User: How can a small binder grip a surface where charged and polar groups, readily satisfied by water, lie among aromatic and aliphatic patches? The target is an HNH endonuclease domain-containing protein from Eubacteriales.

Target sequence: MATKYWKEIIENSKLTDIYTGEGFNNSNYEKLGNVSIDHFMPWSFIGHDKLWNLVPTFKNVNSSKSDNLPSLEKYFESFKEMQFKGVDFMRKRKNGTKYLEDYLDVNKELDLKGICSINGVINRERFYRDIDNTIKPIYQIAYNQGYGEWEYRNRGLEYKEIIREEMPIYK

Starting 63-residue minibinder: VEPTPEQRELRAERRQEYREKKAERRAERRAAGEPTSEEEERKRRAAIAAGDENFVSIDPDAI

The predicted pose of the binder on its target:
């Protein structure tokens, strides 16, 4: 499901990888590997494959991230934008309601039939706020359990050391 | 924050669980005759040789 979901979005949108800023094209597949599906919150913590936690990236980037936490400061705005683009595209597609059931985790009041209708709309600011309220608390929990913070570095598989317990990620 | 020994062990167990789930998914795809990462890589190379710059190369084994 997740690979079909994101493949369809990439085929019909000009997307860039949230971690590298690189477009999904043949030149970059040679450098960075094929498109891979990343768990923004790592699977070892979250334990599921629901779409609200999944984004496309490159194989080599995904391997470098491993089961670490992506820097919210660097990546969270791009993550939310990617998630919104995916939902905004897929709500207009056949079977949009089926794919978007996962997003009831993010907003249990989400009107799947309404947003997937011909004249449906989705509120961008509400969607971003709902993602904030979903990710930030569980990110804090994972960080407090010792998950390391990761940033993409060219050719890097380096694990970034956990920044102090005072939680600069939450500010 | 430094994880406790119990937290380290749980995380390691979950990593192993994830690897096993991926292996099971790969086996299921092969049994169903669906593309593997190796087959997708061959398709990507063929698309490059044909000049198809719009081909989306996605790793079916990477989730």
């Amino acid at each position: 499901m997740a690979t079909k979901y994101w493949k369809e979005i990439i085929e019909n949108s000009k997307l860039t990888d949230i971690y590298t800023g690189e477009g999904f094209n043949n030149s970059n597949y040679e450098k960075l590997g094929n498109v891979s599906i990343d768990h923004f919150m790592p699977w070892s913590f979250i334990g599921h494959d629901k779409l609200w936690n999944l984004v496309p990236t490159f194989k080599n980037v995904n391997s470098s991230k491993s089961d670490n936490l992506p820097s919210l400061e660097k990546y969270f705005e791009s993550f939310k934008e990617m998630q919104f683009k995916g939902v905004d595209f897929m709500r207009k597609r056949k079977n949009g309601t089926k794919y978007l059931e996962d997003y009831l985790d993010v907003n249990k009041e989400l009107d799947l039939k309404g947003i997937c209708s011909i004249n449906g709309v989705i509120n961008r600011e509400r969607f971003y706020r709902d993602i904030d309220n979903t990710i930030k608390p569980i990110y804090q929990i994972a960080y407090n359990q010792g998950y390391g913070e990761w940033e993409y570095r060219n050719r890097g598989l380096e694990y970034k050391e956990i920044i102090r317990e005072e939680m600069p990620i939450y500010k | 924050v430094e994880p406790t020994p119990e937290q380290r062990e749980l995380r390691a167990e979950r990593r192993q669980e994830y690897r096993e789930k991926k292996a099971e998914r790969r086996a299921e795809r092969r049994a169903a005759g669906e593309p593997t990462s190796e087959e997708e890589e061959r398709k990507r190379r063929a698309a490059i040789a044909a000049g198809d710059e719009n081909f989306v190369s996605i790793d079916p084994d990477a989730i």

Advisor: It has to cover the nonpolar patches while giving partners to the polar groups it buries. This binder approaches with two helices and a long C-terminal loop. All structures and changes in binding here are computed, and none is confirmed by measurement. Each candidate is compared with the parent, the best binder so far.

User: What does Ile48Leu do, in the binder's second helix?

Advisor: Ile48 rests against target Asn26 and Glu30. The mutation is predicted to be neutral, so the parent stays. Leucine touches the same pair, suggesting that either branching pattern fits.

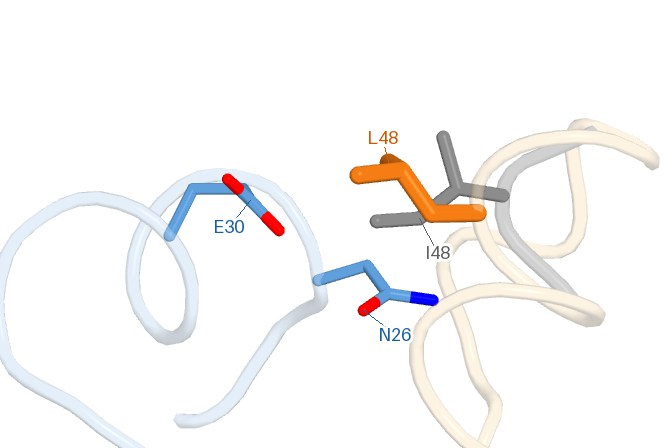
Ile48Leu beside target Asn26 and Glu30, with the old side chain gray, the new one orange and target residues blue. Throughout, dashed lines are the polar contacts of just the one model drawn; some don't hold up in repeat predictions, and the text doesn't count them.

User: What about Arg11Tyr with Ala62His?

Advisor: Arg11, in the first helix, forms a salt bridge with target Asp67, hydrogen-bonds to its backbone and to Asn68, and lies against Tyr147. In the binder's tail, Ala62 touches target Ser36. The candidate scores far below the parent. Tyrosine keeps target Asn68 and Tyr147 but loses Asp67, while histidine adds a hydrogen bond to target Ser63. The lost charge pair is a plausible cause, though neither mutation is isolated.

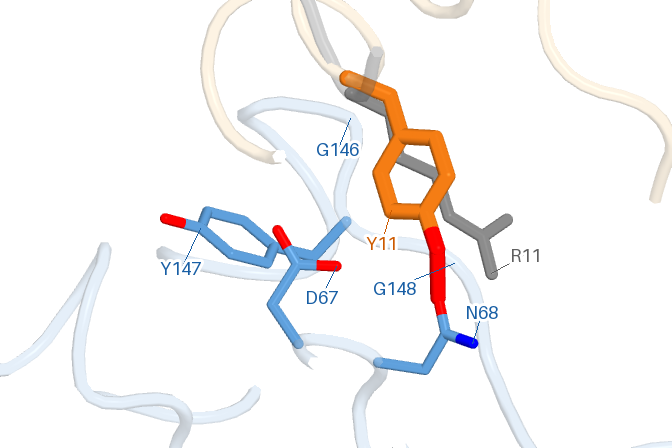
Arg11Tyr near target Asp67, Asn68 and Tyr147, with the old binder laid onto the new pose.

User: And Val1Arg with Arg15Tyr?

Advisor: The N-terminal Val1 touches target Asn144, and first-helix Arg15 also pairs with target Asp67. This candidate is predicted to bind more weakly. Arg1 hydrogen-bonds to the target's Tyr143 backbone, but Tyr15 meets Asp67 without a salt bridge, which may outweigh that gain.

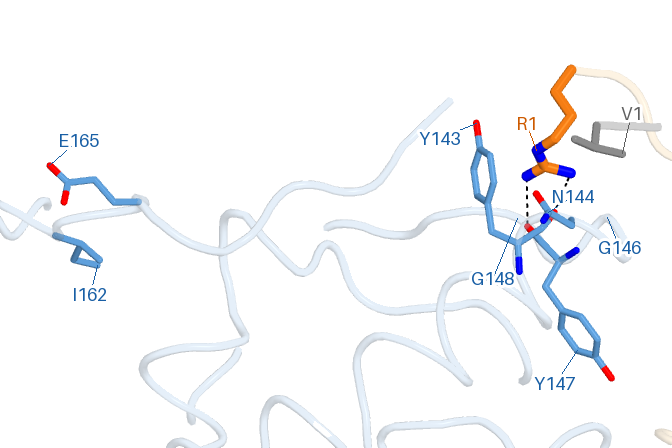
Val1Arg near target Tyr143 and Asn144.

User: How do Val1Ala, Arg44Lys, Ser57Leu and Ile58Gln fare together?

Advisor: Val1 touches target Asn144, and second-helix Arg44 engages target Tyr29, Glu30 and Asn34. In the loop, Ser57 hydrogen-bonds to target Asn34 and the Val35 backbone, while Ile58 nestles against target Thr3, Lys7 and Val35. The set is predicted to be deleterious. Lysine keeps the Glu30 salt bridge, but both hydrogen bonds to Asn34 disappear and glutamine only grazes the target. Any of these losses could contribute.

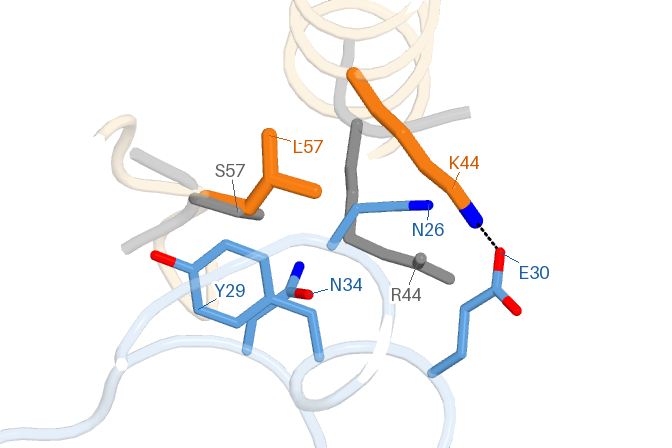
Ser57Leu and Arg44Lys near target Tyr29, Glu30 and Asn34.

User: What happens with Ile48Thr and Asp59Ser?

Advisor: Ile48 covers target Asn26 and Glu30, and the loop's Asp59 forms a salt bridge with target Lys59. The candidate scores below the parent. Threonine scarcely reaches Asn26, and serine keeps only a backbone hydrogen bond to target Val35. Reduced packing, the missing charge or both may be responsible.

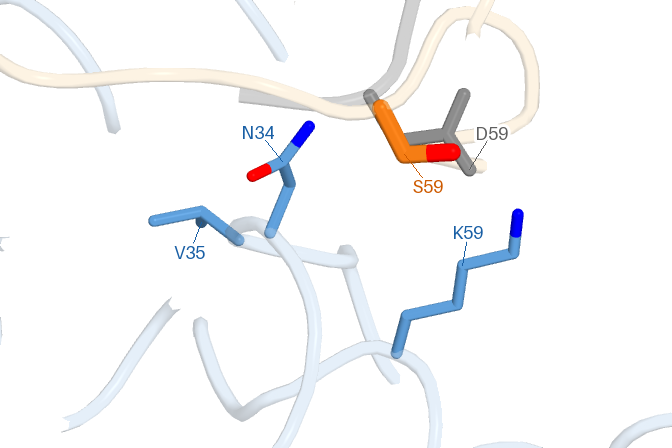
Asp59Ser near target Val35 and Lys59.

User: And Pro3Ile with Arg11Lys?

Advisor: Pro3 touches target Gly146, while Arg11 links target Asp67, Asn68 and Tyr147. The pair is predicted to be strongly deleterious. Isoleucine adds contact with target Gln145. Lysine stays against Tyr147 but bonds to the Gly146 backbone, leaving Asp67 and Asn68. Charge alone may not replace arginine's branched set of hydrogen-bond donors, although losing proline could also matter.

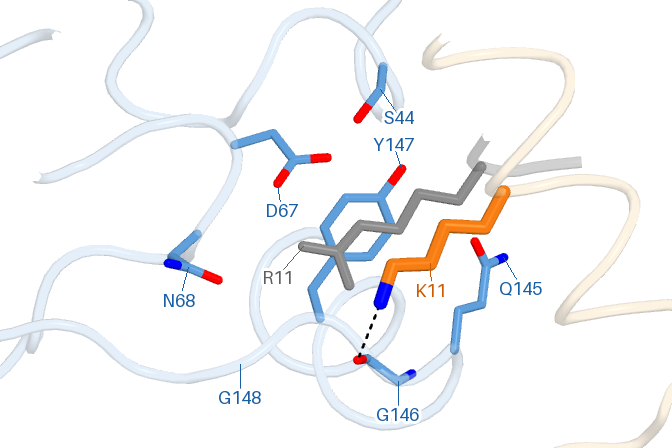
Arg11Lys near target Asp67, Asn68, Gly146 and Tyr147.

User: What about Val1Ala with Phe55Tyr?

Advisor: Val1 touches target Asn144, and the loop's Phe55 brushes target Asn26 and Tyr29. This candidate scores above the parent and replaces it. Both new residues keep much the same contacts. In the tail, Ala62 takes over target Ile37 from Ile63, which now meets target Asp49. These shifts do not clearly explain the gain.

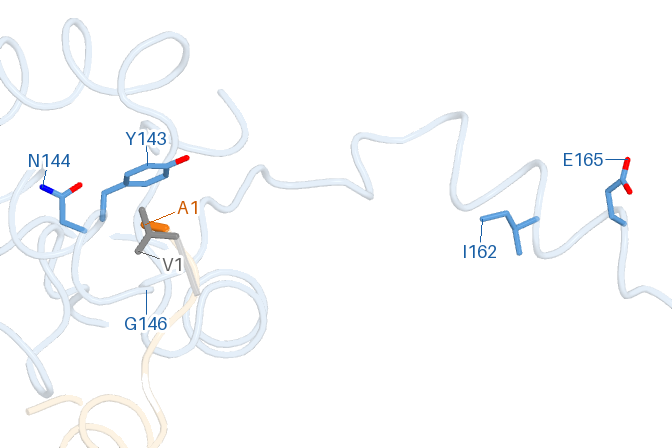
Val1Ala near target Tyr143 and Asn144.

User: On that parent, what do Gln7Asn, Arg15Gln, Glu53Gln and Tyr55Asn do?

Advisor: Gln7 touches target Gln145, Arg15 pairs with target Asp67, and Glu53 and Tyr55 both skim target Asn26. The candidate is predicted to bind much more weakly. It cannot be placed reliably, so its contacts are unknown. Removing the Arg15 charge is one possible cause.

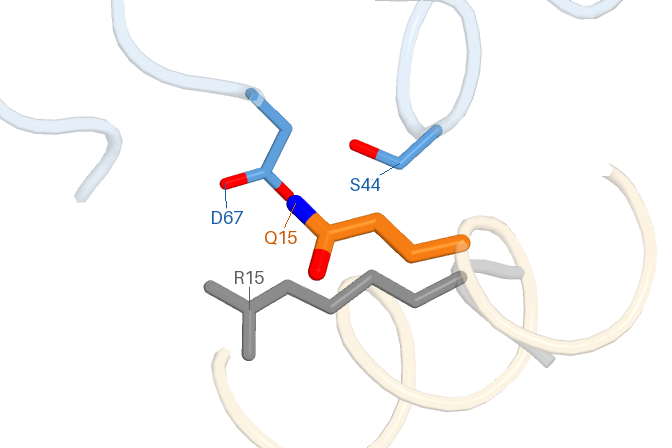
Arg15Gln near target Ser44 and Asp67, with the variant laid onto the parent's pose.

User: And Tyr18Leu with Ala62Gly?

Advisor: First-helix Tyr18 lies against target His39 and Trp43, and Ala62 against target Ser36 and Ile37. The result scores far below the parent. Leucine keeps Trp43 but misses His39, and glycine makes only glancing contact. Lost packing at either site, or a more flexible tail, could explain it.

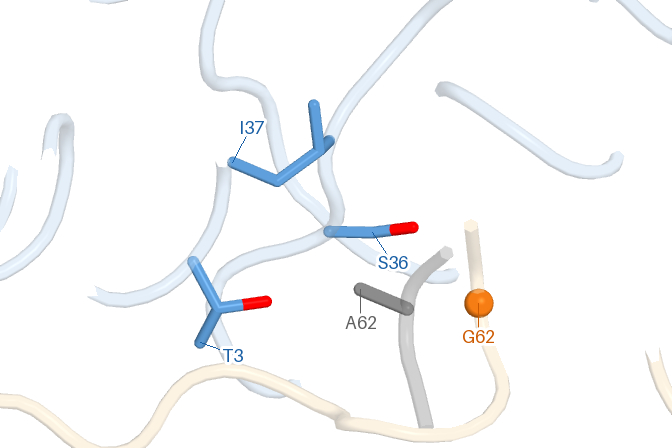
Ala62Gly near target Ser36 and Ile37.

User: What does Arg25Asp do alone?

Advisor: Arg25, in the first helix, forms a salt bridge with target Asp49. The mutation is predicted to be deleterious. It brings two carboxylates close together, so repulsion is the likely reason. Binder Lys21 now pairs with Asp49, apparently without making up the loss.

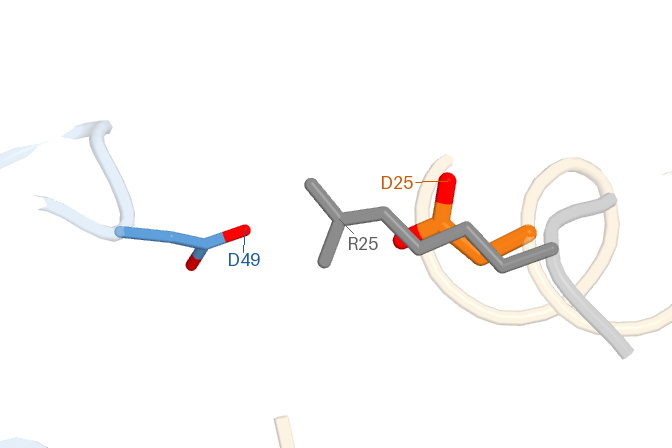
Arg25Asp beside target Asp49.

User: How about Ala1Asn, Gln7Asn, Ile48Asn and Ile58Asp?

Advisor: The first three touch target Asn144, Gln145 and Asn26 respectively, and Ile58 meets target Thr3, Lys7 and Val35. This candidate is predicted to bind more weakly. Asn1 hydrogen-bonds to the target's Tyr143 and Tyr147 backbones, Asn7 keeps its contact, and Asn48 bonds to target Asn26. Asp58, however, loses most of isoleucine's contact. The added bonds may not repay putting a charge beside a nonpolar patch.

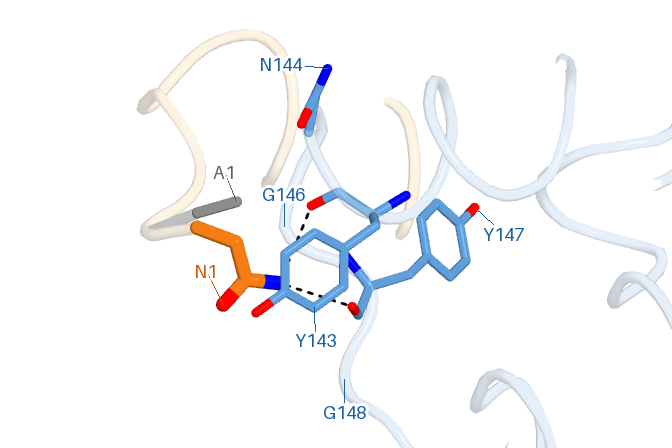
Ala1Asn near target Tyr143, Asn144 and Tyr147.

User: What does Ser57Asn do alone?

Advisor: Ser57 touches target Tyr29 and hydrogen-bonds to Asn34 and the Val35 backbone. The mutation is predicted to be beneficial and is carried forward. Asparagine keeps the backbone pairing and still touches Asn34, but loses that hydrogen bond and the Tyr29 contact. Elsewhere, binder Glu40 gains a salt bridge to target Lys7, binder Arg44 and Glu53 bond to target Asn26, and binder Asp52 and Asp59 lose their bonds. The benefit may come from this wider resettling.

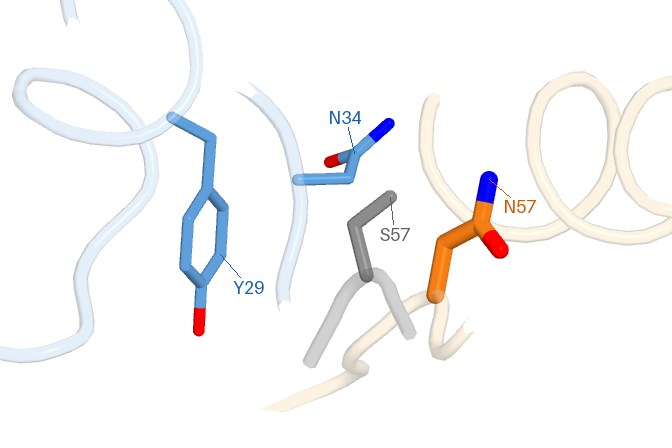
Ser57Asn beside target Tyr29 and Asn34.

User: What about Tyr18Met, Arg45Glu, Ala50Ser and Ile58Trp?

Advisor: Tyr18 spans target His39 and Trp43, Arg45 pairs with target Glu30, and Ala50 has no stable partner. Ile58 now sits among target Thr3, Trp6, Lys7, Val35 and Ile37. The set is predicted to be strongly deleterious. Methionine loses His39, and neither Glu45 nor Ser50 holds a contact. Tryptophan adds target Ile10, but that apparently cannot offset the losses, and its bulk may itself be costly.

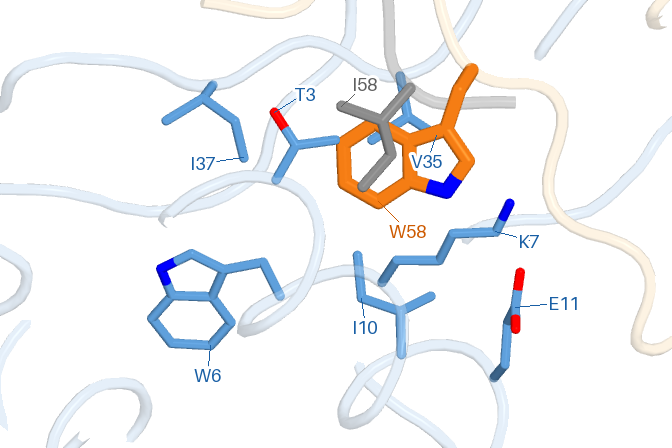
Ile58Trp among target Trp6, Lys7, Ile10, Val35 and Ile37.

User: And Arg11Gly with Ile63Glu?

Advisor: Arg11 holds target Asp67, Asn68 and Tyr147, and the C-terminal Ile63 touches target Thr3 and Ile37. The candidate scores far below the parent, with no dependable model of the complex. Glycine removes a well-connected side chain and may loosen the helix, while glutamate probably suits Ile37 poorly.

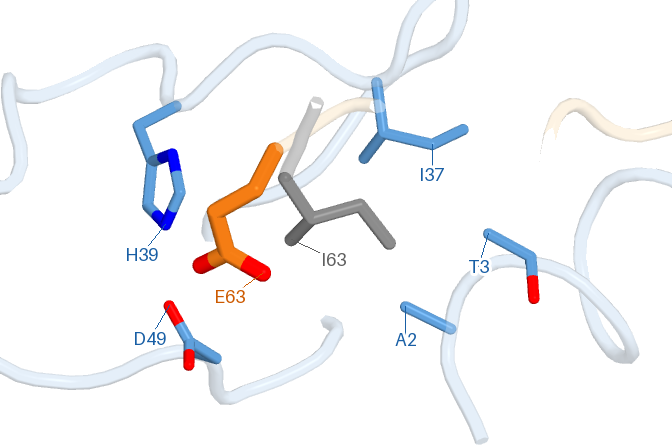
Ile63Glu near target Thr3, Ile37 and Asp49, with the variant laid onto the parent's pose.

User: How do Gln7Arg, Arg11Ile, Tyr18Phe and Glu40Arg fare?

Advisor: Gln7 touches target Gln145, Arg11 has its network around target Asp67, Tyr18 spans target His39 and Trp43, and Glu40 pairs with target Lys7. Binding is predicted to be much weaker. Arg7 retains its contact, but Ile11 keeps only target Tyr147, Phe18 keeps only target Trp43, and Arg40 finds no lasting partner. The two lost salt bridges probably contribute.

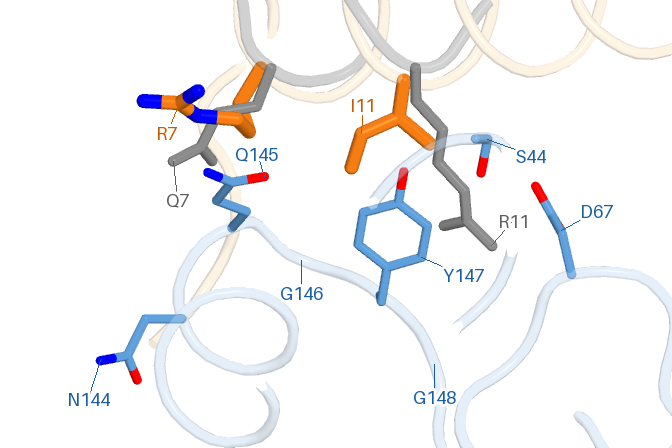
Arg11Ile and Gln7Arg near target Asp67, Gln145 and Tyr147.

User: What about Ala1Val, Ser37Ala, Ile48Leu and Ile63Leu?

Advisor: Ala1 now only grazes target Gly146, and second-helix Ser37 has no regular contact. Ile48 touches target Asn26, and Ile63 target Thr3 and Ile37. This candidate is predicted to bind more tightly and becomes the parent. Valine reaches target Tyr143 and Asn144, the leucines keep Asn26 and Ile37, and binder Asp59 regains target Val35 and Lys59. Alanine may also steady the helix, but no single mutation can take the credit.

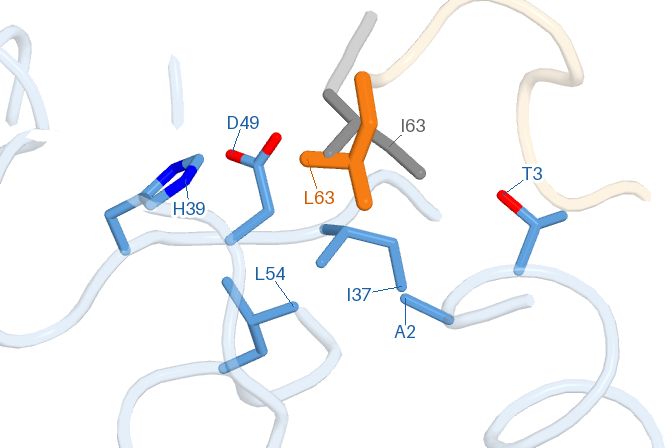
Ile63Leu near target Thr3, Ile37 and Leu54.

User: And Glu17Arg, Glu41Ala, Ile58Trp and Leu63Phe?

Advisor: Glu17 lies against target Trp43, and Glu41 hydrogen-bonds to target Asn34, close to the like-charged Glu30. Ile58 occupies the patch around target Val35, and Leu63 touches target Ile37. The combination scores far below the parent. Arginine keeps Trp43, alanine loses contact, and the aromatic residues reach further, tryptophan to target Ile10 and Glu11, phenylalanine to target Ala2, His39, Asp49 and Leu54. Binder Glu40 and Arg44 lose contacts, so the larger rings or the lost Asn34 bond may unsettle the second helix.

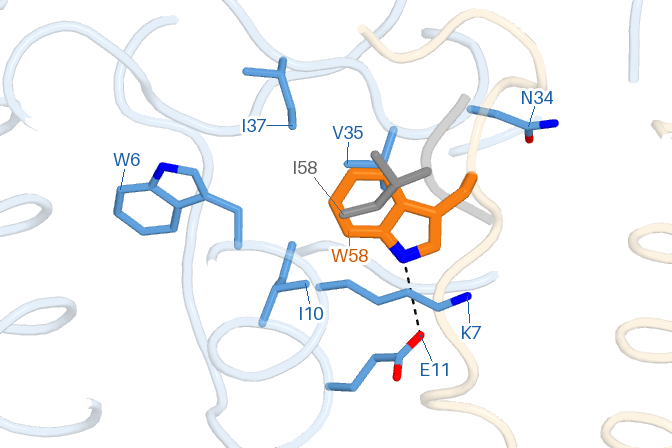
Ile58Trp near target Trp6, Ile10, Glu11 and Val35.

User: What happens with Arg14Tyr, Leu48Ile, Glu53Val and Asn57Leu?

Advisor: Arg14 touches target Ser44, Leu48 and the Glu53 backbone meet target Asn26, and Asn57 lies along target Asn34 and Val35. The set is predicted to be strongly deleterious. The binder is modelled in a different pose, with Tyr14 at target Arg164 and Met167, Val53 at target Pro137, Leu57 at target His48, and Ile48 free. This suggests the original fit is disrupted, without showing which mutation does it.

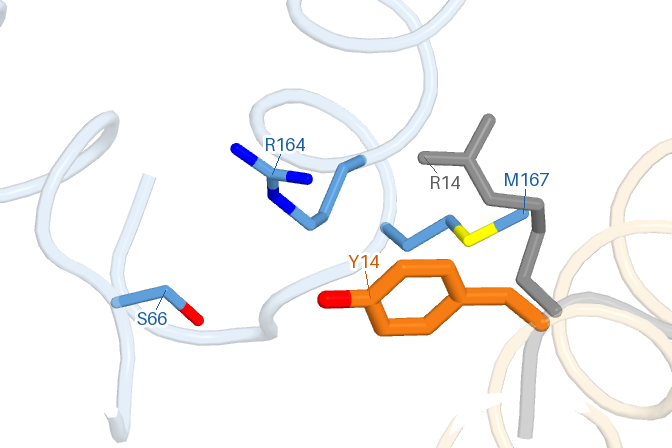
Arg14Tyr near target Arg164 and Met167, with the old binder laid onto the new pose.

User: How about Glu17His, Arg25Lys, Arg44Phe and Leu63Gln?

Advisor: Glu17 touches target Trp43, Arg25 pairs with target Asp49, and Leu63 meets target Ile37. Arg44 engages target Asn26, Tyr29, Glu30 and Asn34. The candidate is predicted to bind much more weakly, and its placement is too uncertain to assign contacts. Phenylalanine cannot supply Arg44's polar bonds, which may be part of the cause.

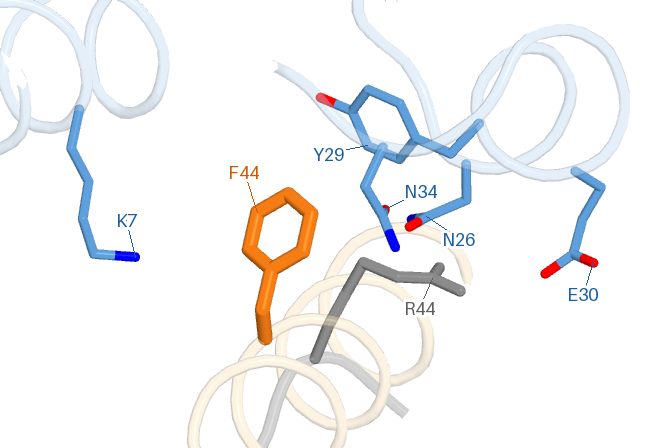
Arg44Phe near target Asn26, Tyr29, Glu30 and Asn34, with the variant laid onto the parent's pose.

User: Which design is best overall?

Advisor: It is the parent carrying Ser37Ala, Ile48Leu, Phe55Tyr, Ser57Asn and Ile63Leu, with valine restored at position 1. It scores far above the start, and its interface is predicted with confidence.

Final sequence: VEPTPEQRELRAERRQEYREKKAERRAERRAAGEPTAEEEERKRRAALAAGDENYVNIDPDAL

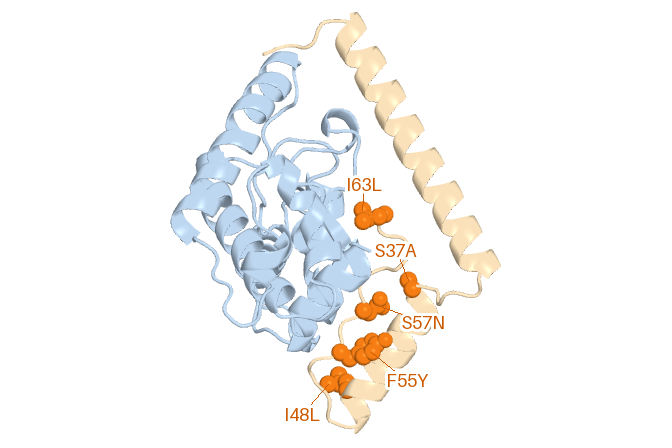
The final complex, with the target pale blue, the binder pale orange and side chains that differ from the start as orange spheres.

User: What does this target want from a binder?

Advisor: Along the first helix, the predictions favor arginines facing the target's acids: Arg11 and Arg15 at target Asp67, and Arg25 at target Asp49. They also favor Tyr18, since its replacements all keep target Trp43 but lose His39. On the second helix, the favored designs pair Glu40 with target Lys7 and Arg44 with target Glu30 and nearby amides, and accept leucine or isoleucine at 48.

In the loop, the predictions favor backbone pairing with target Val35, asparagine over serine at 57, and moderately sized aliphatic residues at 58 and 63. Only positions 25, 48 and 57 are varied alone, so the other preferences are less certain.

The predictions argue against reversing paired charges, replacing Arg11 even with lysine, and putting polar or bulky aromatic residues at 58 or 63. They favor modest adjustments that preserve the first helix's salt bridges and the loop's nonpolar fit.